# Antibody recognition of a BamA POTRA domain

The target was a POTRA domain of BamA, the outer membrane protein assembly factor of Haemophilus influenzae. The site, engaged by an antibody Fv, lay mainly on two helices and the loop following the second.

Target sequence: FVAKDIRVDGVQGDLEQQIRASLPVRAGQRVTDNDVANIVRSLFVSGRFDDVKAHQEGDVLVVSVVAK

Starting Fv: VH: EVQLVESGGGLVQPGGSLRLSCAASGFTFSKFFMNWVRQAPGKGLEWVGEILPKSLGGTTHYAESVKGRFTISRDDSKNSLYLQMNSLKTEDTAVYYCARQPERRGNDSNPYDNEAPWGQGTTVTVSS VL: DIVMTQTPLSLSVTPGQPASISCKSSQSAPPLLAKVAYNWVLQKPGQSPQRLIYEISNRSSGVPDRFSGSGSGTDFTLKISRVEAEDVGVYYCMQLWQFTTFGQGTKLEIK

Predicted complex (target, then binder):
């Protein structure tokens, strides 16, 4: 799907901006199921989060994290 | 006491199939990324693929050289990792290692999170 | 696809002398992965590979302090301050942020 927007839940400030900078996609780009799986993989590998989820809500890519 | 033991290697003809197993012990297998890595005779290490924990979706990813021919699976109840190899080629001849992906810090009370164990390997020879 | 390029591919060192191995990645890791993405692995003769350095500069458990890792961006270095006979083997740099890629390996030998 084409992600109109990207929402990051569970963090604020600098960590949210680092997550956004670390995603393989940006708002307005096509997002595949592989992209979603790779987002979950890469954010978890970062070691910063106890939980990582990513899913589509309408035209929005939602990335939800639980910080350590 | 973390251990990984590969098995199932052997001699197989081109176009054949072989199934490798990796038995894990000494850690909570279900929580870890698991990898297959291979080494052709006289060559360097080559990543084959990975499988994620089911809690993260259980997805698999493969090197382009094996995509469509190899399948990684896991059985968390048996602490086992598998590699199904189909349509084998002579260039698949290698020692195959299973390797646990280290987590940076799963939690503070888990001292084996810093370990990056590899098995001892199992040899696959693809030859006419 | 991330390519990891090691130099030199072969190194012959007199015992007690320093050694240095360079590794370059074809792309920088994203900000959250910049440190965690890079490890060094040693394969001693006749043995399975073992992790030597993780997160660019951290020694794995049991690794002597004569080993050190450094670097940032796309350029990473492994140094051995005083090479010993048990250090022989093949050293690989690796990245693990876009799946996994190994360098070609650097064979360390004793003169």
């Amino acid at each position: 799907f084409v992600a109109k927007d990207i929402r990051v839940d569970g963090v604020q400030g600098d960590l949210e901006q680092q997550i956004r900078a670390s995603l393989p996609v940006r708002a307005g780009q096509r997002v595949t199921d592989n992209d979603v799986a790779n987002i979950v993989r890469s954010l978890f590998v970062s070691g910063r989060f106890d939980d990582v989820k990513a899913h589509q809500e309408g035209d929005v890519l939602v990335v939800s994290v639980v910080a350590k | 006491e973390v251990q990984l033991v590969e098995s199932g290697g052997g001699l197989v003809q081109p176009g054949g199939s072989l199934r490798l197993s990796c038995a894990a012990s000494g850690f909570t297998f279900s929580k870890f990324f698991m990898n297959w890595v291979r080494q052709a005779p006289g060559k360097g290490l080559e990543w084959v693929g990975e499988i994620l924990p089911k809690s993260l979706g259980g997805t698999t990813h493969y090197a382009e050289s094996v995509k469509g021919r190899f399948t990684i699976s896991r059985d968390d109840s048996k602490n086992s990792l598998y590699l199904q190899m189909n349509s084998l080629k002579t260039e698949d001849t290698a020692v195959y290692y299973c390797a646990r992906q280290p987590e940076r810090r799963g939690n503070d009370s888990n001292p084996y999170d810093n370990e990056a164990p590899w098995g001892q390997g199992t040899t696959v020879t693809v030859s006419s | 696809d991330i390519v990891m390029t090691q130099t030199p591919l072969s190194l012959s060192v007199t015992p007690g002398q320093p050694a240095s191995i360079s590794c370059k990645s074809s792309q920088s890791a994203p900000p959250l992965l910049a440190k965690v993405a890079y490890n060094w692995v040693l394969q001693k003769p006749g043995q399975s590979p073992q992790r030597l350095i993780y997160e660019i500069s951290n020694r794995s458990s049991g690794v002597p302090d004569r080993f050190s890792g450094s670097g940032s961006g796309t350029d990473f270095t492994l140094k051995i301050s005083r090479v010993e006979a048990e250090d022989v083997g093949v050293y690989y740099c690796m990245q693990l942020w876009q799946f996994t890629t190994f360098g070609q390996g650097t064979k360390l030998e004793i003169k």

All structures and binding outcomes here were computed, and none was measured. Numbering is sequential along each chain. Antibody residues carry VH or VL, and unprefixed residues belong to the target.

## 1. VH R105E

VH R105, in CDR-H3, only grazed K68. In the VH R105E variant, predicted recognition of the target was poorer, and the starting design remained the parent sequence. The glutamate and its neighbor VH R104 both met F44, while VL V36 left S46. The charge reversal may have shifted the loop, although these contacts did not clearly explain the decline.

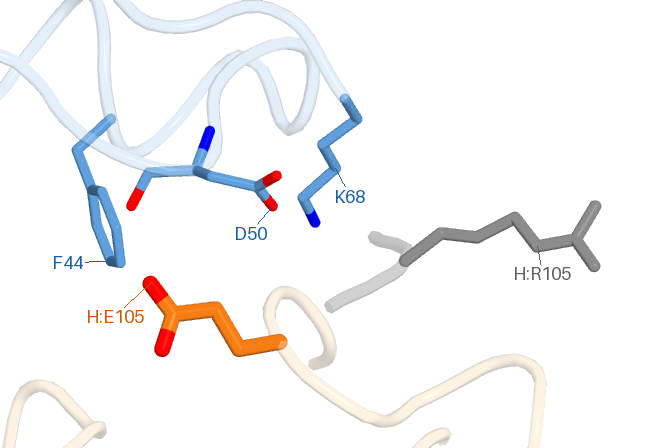
VH R105E near F44, D50 and K68, with the old binder laid onto the new pose, the old side chain gray, the new one orange and target residues blue. Throughout, dashed lines are the polar contacts of just the one model drawn; the description keeps to bonds found in a majority of the models.

## 2. VH F33L and VL W97F

VH F33, in CDR-H1, lay against R41, F44 and V45, and the backbone of VL W97, in CDR-L3, hydrogen-bonded to R41. With VH F33L and VL W97F applied, binding was predicted to be enhanced, and both were kept. The smaller residues made only marginal contact, and VL F99 stopped packing against R41, but VH P53 reached F44. Less bulk may have let the surfaces settle differently, though neither substitution was tested alone.

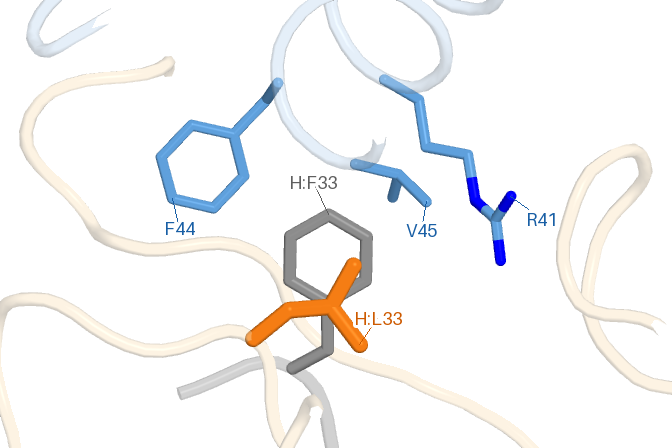
VH F33L with R41, F44 and V45.

## 3. VH P53I, VL K35D and VL F99G

VH P53, in CDR-H2, touched F44. VL K35, in CDR-L1, had no stable partner, and the VL F99 backbone, in CDR-L3, bonded to R41. Benchmarked against the parent sequence, this variant ranked slightly higher for predicted binding, and all three substitutions were adopted.

Isoleucine kept the F44 contact and glycine the backbone bond. VL D35 formed a salt bridge with R48, and framework residue VH H61 gained a hydrogen bond to N38. Placing an acid by a target arginine plausibly helped, but the contributions could not be separated.

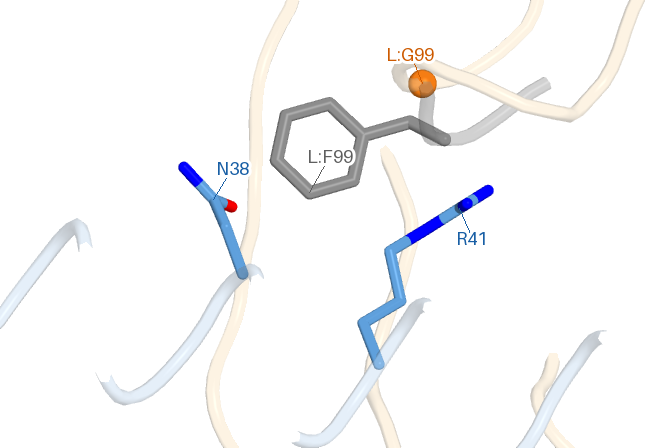
VL F99G with N38 and R41.

## 4. VH L33I and VH E50N

VH L33 brushed F44 and V45, while VH E50, in CDR-H2, lay against R41 in a salt bridge. In this variant, modelled recognition was far poorer, and the parent sequence stood. Isoleucine contacted F44, but the neutral asparagine scarcely reached R41, and VH L56 lost V40 and V52. The missing salt bridge was the likeliest cause, although the branched isoleucine may have shared the blame.

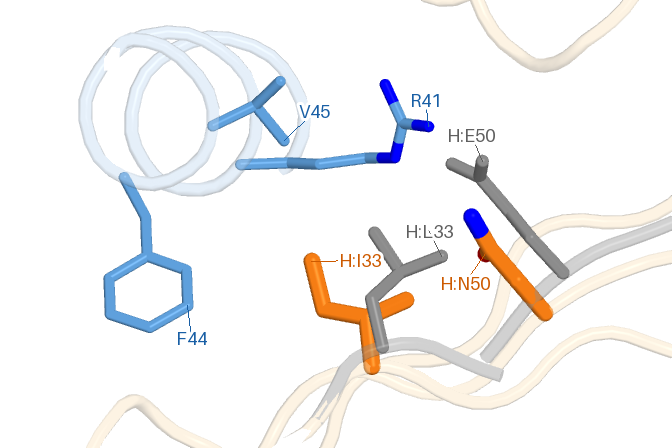
VH L33I and VH E50N with R41, F44 and V45.

## 5. VH R104Q and VL T100E

VH R104, in CDR-H3, bonded to the S46 backbone and rested on G47, close to the like charge of R48. VL T100, in CDR-L3, grazed R41. With both substitutions applied, binding was expected to be reduced, and neither was kept. Glutamine lay against V45 instead, and the glutamate formed no salt bridge with R41. The arginine's contacts may have been worth more than relief from repulsion, though its effect was not isolated.

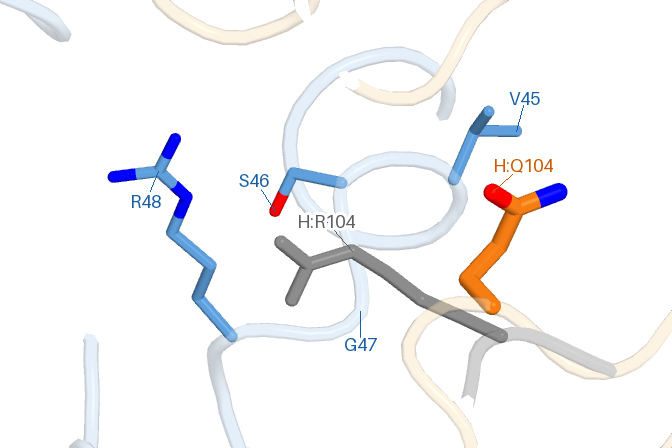
VH R104Q with V45, S46, G47 and R48.

## 6. VL L96F

VL L96, in CDR-L3, held R41 through a backbone hydrogen bond. Compared with the parent sequence, the VL L96F variant ranked about equally for computed binding and was not adopted. The bond persisted, and the ring added contact with V45. This position probably contributed chiefly through its main chain, which either residue could supply.

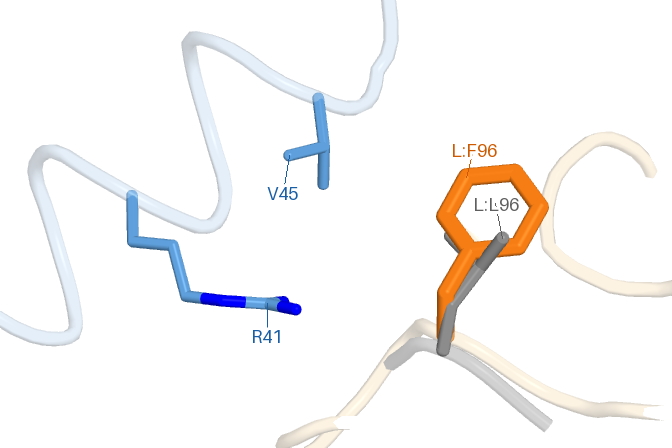
VL L96F with R41 and V45.

## 7. VL P30T

VL P30, in CDR-L1, rested against S22 on the first helix. In the VL P30T variant, predicted recognition was essentially intact, and the parent sequence was retained. Threonine also touched S22, and VH Q101 gained contact with F44. The rigid proline ring therefore seemed unnecessary for meeting this small polar residue.

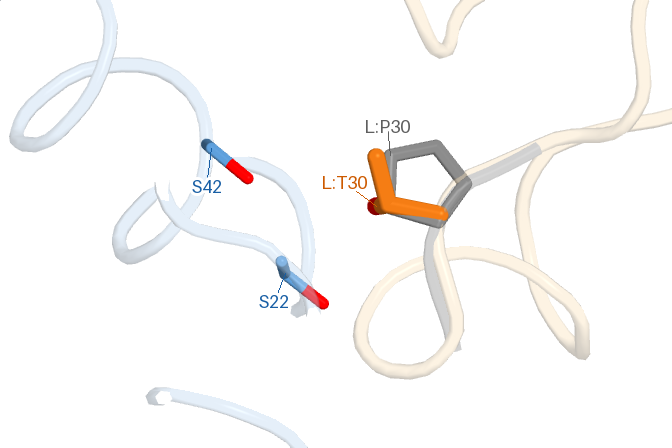
VL P30T with S22 and S42.

## 8. VL L32K

VL L32, in CDR-L1, sat among I19, L43, S46 and F49, with its backbone bonded to S22. With VL L32K applied, predicted binding was greatly reduced, and the substitution was rejected. The variant could not be placed reliably on the target, so its contacts were uncertain. A largely nonpolar pocket would presumably offer little compensation for stripping water from a charged lysine.

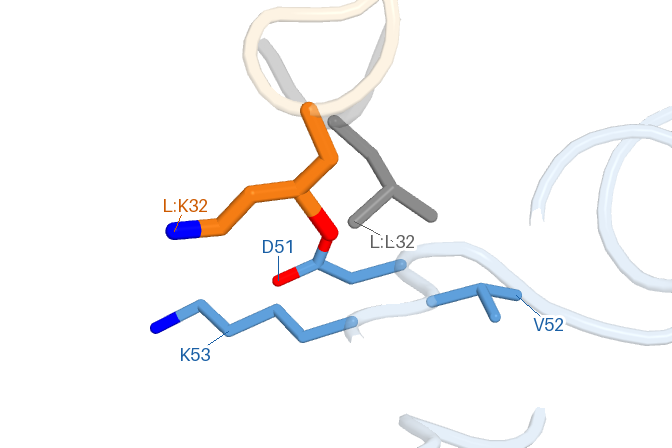
VL L32K with D51, V52 and K53, the old binder laid onto the new pose.

## 9. VH Y112D

VH Y112, in CDR-H3, made no persistent contact with the target. Benchmarked against the parent sequence, the VH Y112D variant ranked slightly higher for modelled binding and was carried forward. Aspartate found no steady partner either, so the contacts did not explain the gain.

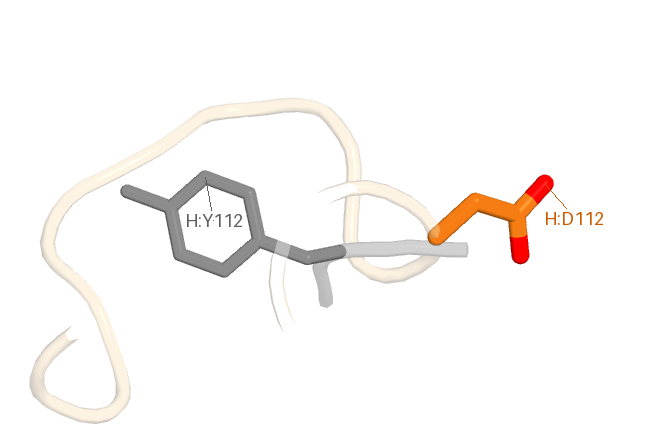
VH Y112D, with no target residue near enough to be drawn.

## 10. VL G99L

VL G99 bonded to R41 through its backbone. In the VL G99L variant, computed recognition was poorer, and glycine stayed. Leucine only skimmed R41, which now bonded to the backbone of VL Q98, and the bond between VH H61 and N38 disappeared. That bond had first appeared in the variant that removed VL F99, suggesting that a bulky side chain here disturbed its surroundings.

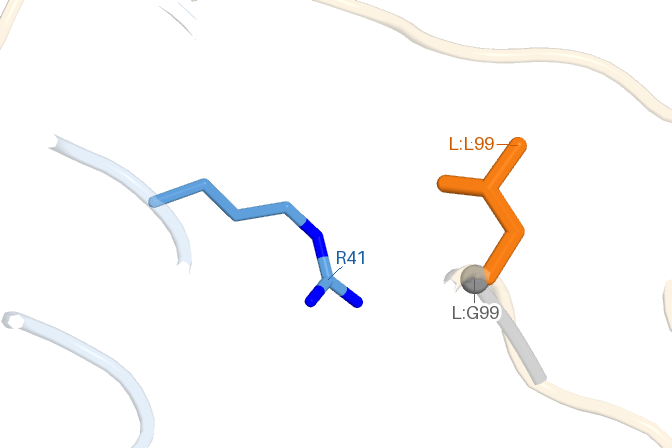
VL G99L with R41.

## 11. VH K31W, VH T59F and VL P31Y

VH K31, in CDR-H1, grazed F44. VH T59, in CDR-H2, touched A37, and VL P31, in CDR-L1, met A21 and S22. With the three aromatic substitutions applied, binding was predicted to be reduced, and none was kept.

Tryptophan still hardly reached F44, phenylalanine added V40, and tyrosine lay against Q18 and A21 with a backbone bond to S22. However, VH R104 lost its hold on S46 and G47. The large rings may have shifted the Fv, though no single one could be blamed.

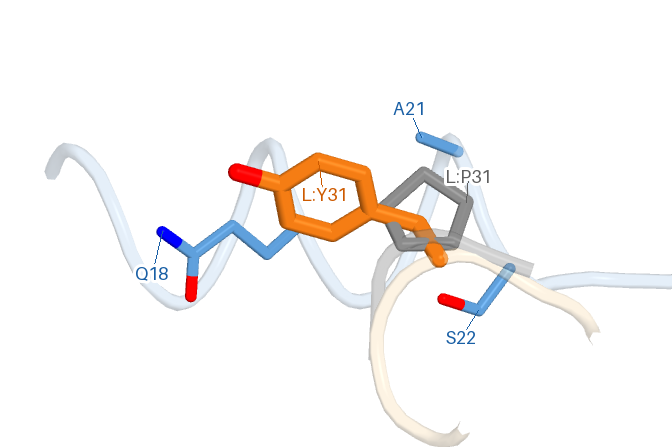
VL P31Y with Q18, A21 and S22.

## 12. VH D108S

VH D108, in CDR-H3, had no lasting target contact. Set against the parent sequence, the VH D108S variant ranked slightly higher for predicted binding and was adopted. Serine likewise had no steady partner, while VH H61 gained packing against R41 and VH R104 lost packing against R48. Any benefit was probably indirect.

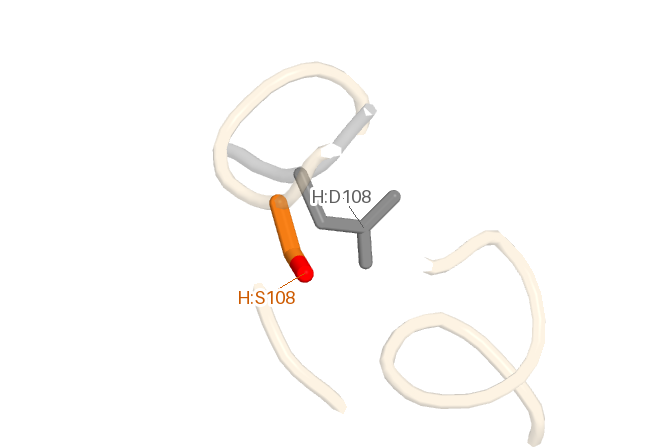
VH D108S, with no target residue close enough to be shown.

## 13. VL L32E

VL L32 occupied the pocket formed by I19, L43, S46 and F49 and bonded to S22. In the VL L32E variant, predicted recognition was far poorer, and leucine was retained. Glutamate hydrogen-bonded to S22 and S42 but gave up the nonpolar packing, while VL P30 lost S22 and VL P31 lost A21. Since both charges fared badly here, the pocket apparently called for a hydrophobic side chain.

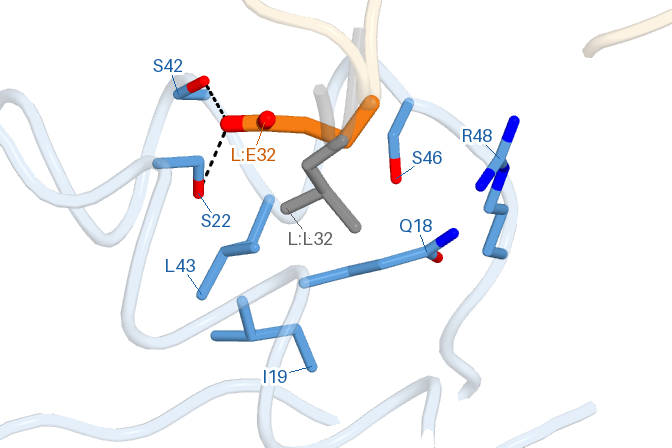
VL L32E with nearby residues including I19, S22, S42, L43 and S46.

## 14. VH N107Y, VL L96F and VL G99L

VH N107, in CDR-H3, bonded to the G47 backbone and touched K68, while the backbones of VL L96 and VL G99 held R41. With all three substitutions applied, modelled binding was greatly reduced, and the parent sequence stood.

Tyrosine lay against G47, R48 and K68 without the hydrogen bond. Both VL backbone bonds survived, but VH H61 left R41. Alone, VL L96F had been neutral and VL G99L unfavorable, so the larger decline may have reflected the tyrosine or the combined bulk.

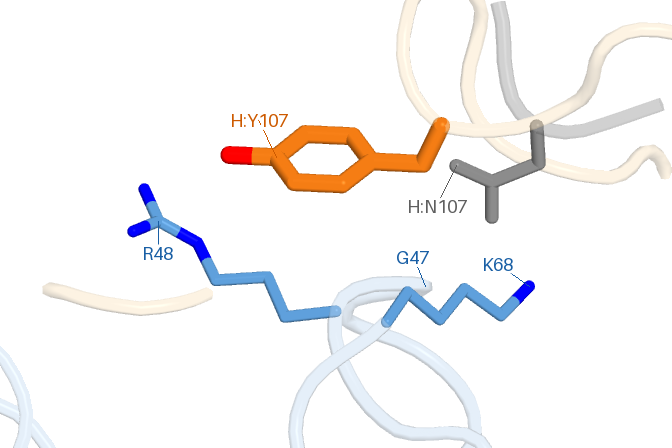
VH N107Y with G47, R48 and K68.

## 15. VH Q101W and VL P30M

VH Q101, in CDR-H3, brushed F44 and V45, and VL P30 touched S22. Benchmarked against the parent sequence, this variant ranked about equally for predicted binding and was not adopted. Tryptophan found no stable contact, while methionine preserved the one with S22. As with threonine, VL position 30 appeared tolerant, although offsetting effects could not be excluded.

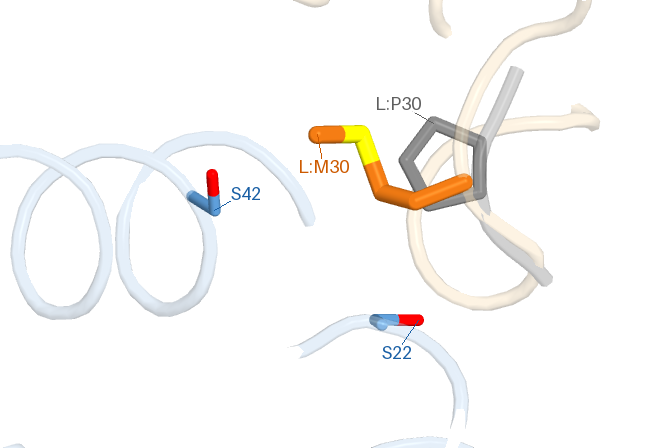
VL P30M with S22 and S42.

## The final design and the preferences of the site

The best design was variant 12, which carried VH F33L, VH P53I, VH D108S, VH Y112D, VL K35D, VL W97F and VL F99G. It ranked far above the start for predicted binding, and its interface was modelled with confidence.

Final Fv: VH: EVQLVESGGGLVQPGGSLRLSCAASGFTFSKFLMNWVRQAPGKGLEWVGEILIKSLGGTTHYAESVKGRFTISRDDSKNSLYLQMNSLKTEDTAVYYCARQPERRGNSSNPDDNEAPWGQGTTVTVSS VL: DIVMTQTPLSLSVTPGQPASISCKSSQSAPPLLADVAYNWVLQKPGQSPQRLIYEISNRSSGVPDRFSGSGSGTDFTLKISRVEAEDVGVYYCMQLFQGTTFGQGTKLEIK

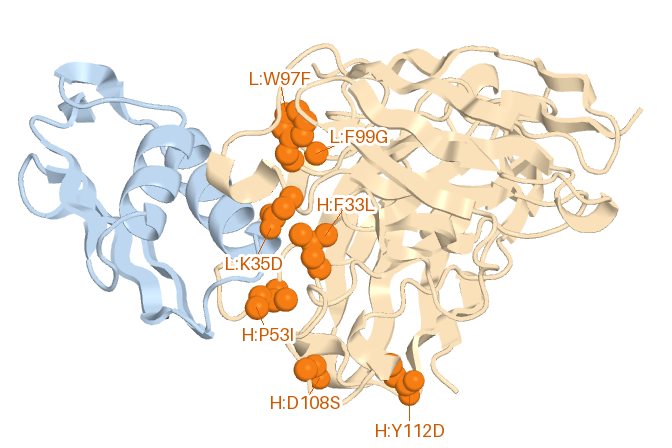
The final complex, with the target pale blue, the binder pale orange and side chains that differ from the start as orange spheres.

The predictions most clearly favored a hydrophobic leucine at VL 32, seated among I19, L43 and F49. Around R41, they favored an acid at VH 50 and backbone hydrogen bonds from VL 96 and VL 99, with glycine preferred at the latter. Aliphatic side chains at VH 33, 52, 53 and 56 surrounded F44. At the end of the second helix and the adjoining loop, the favored design used polar partners: VL D35 for R48, and VH R104 and VH N107 for the backbones of S46 and G47. Apart from those at VL 32, 96 and 99, these assignments rested on modelled contacts or combined substitutions.

VL 30 and VL 96 tolerated the replacements tried singly, and added aromatic bulk brought no predicted gain. The predictions argued against either charge at VL 32, leucine at VL 99, glutamate at VH 105 and, probably, removal of the acid that paired with R41.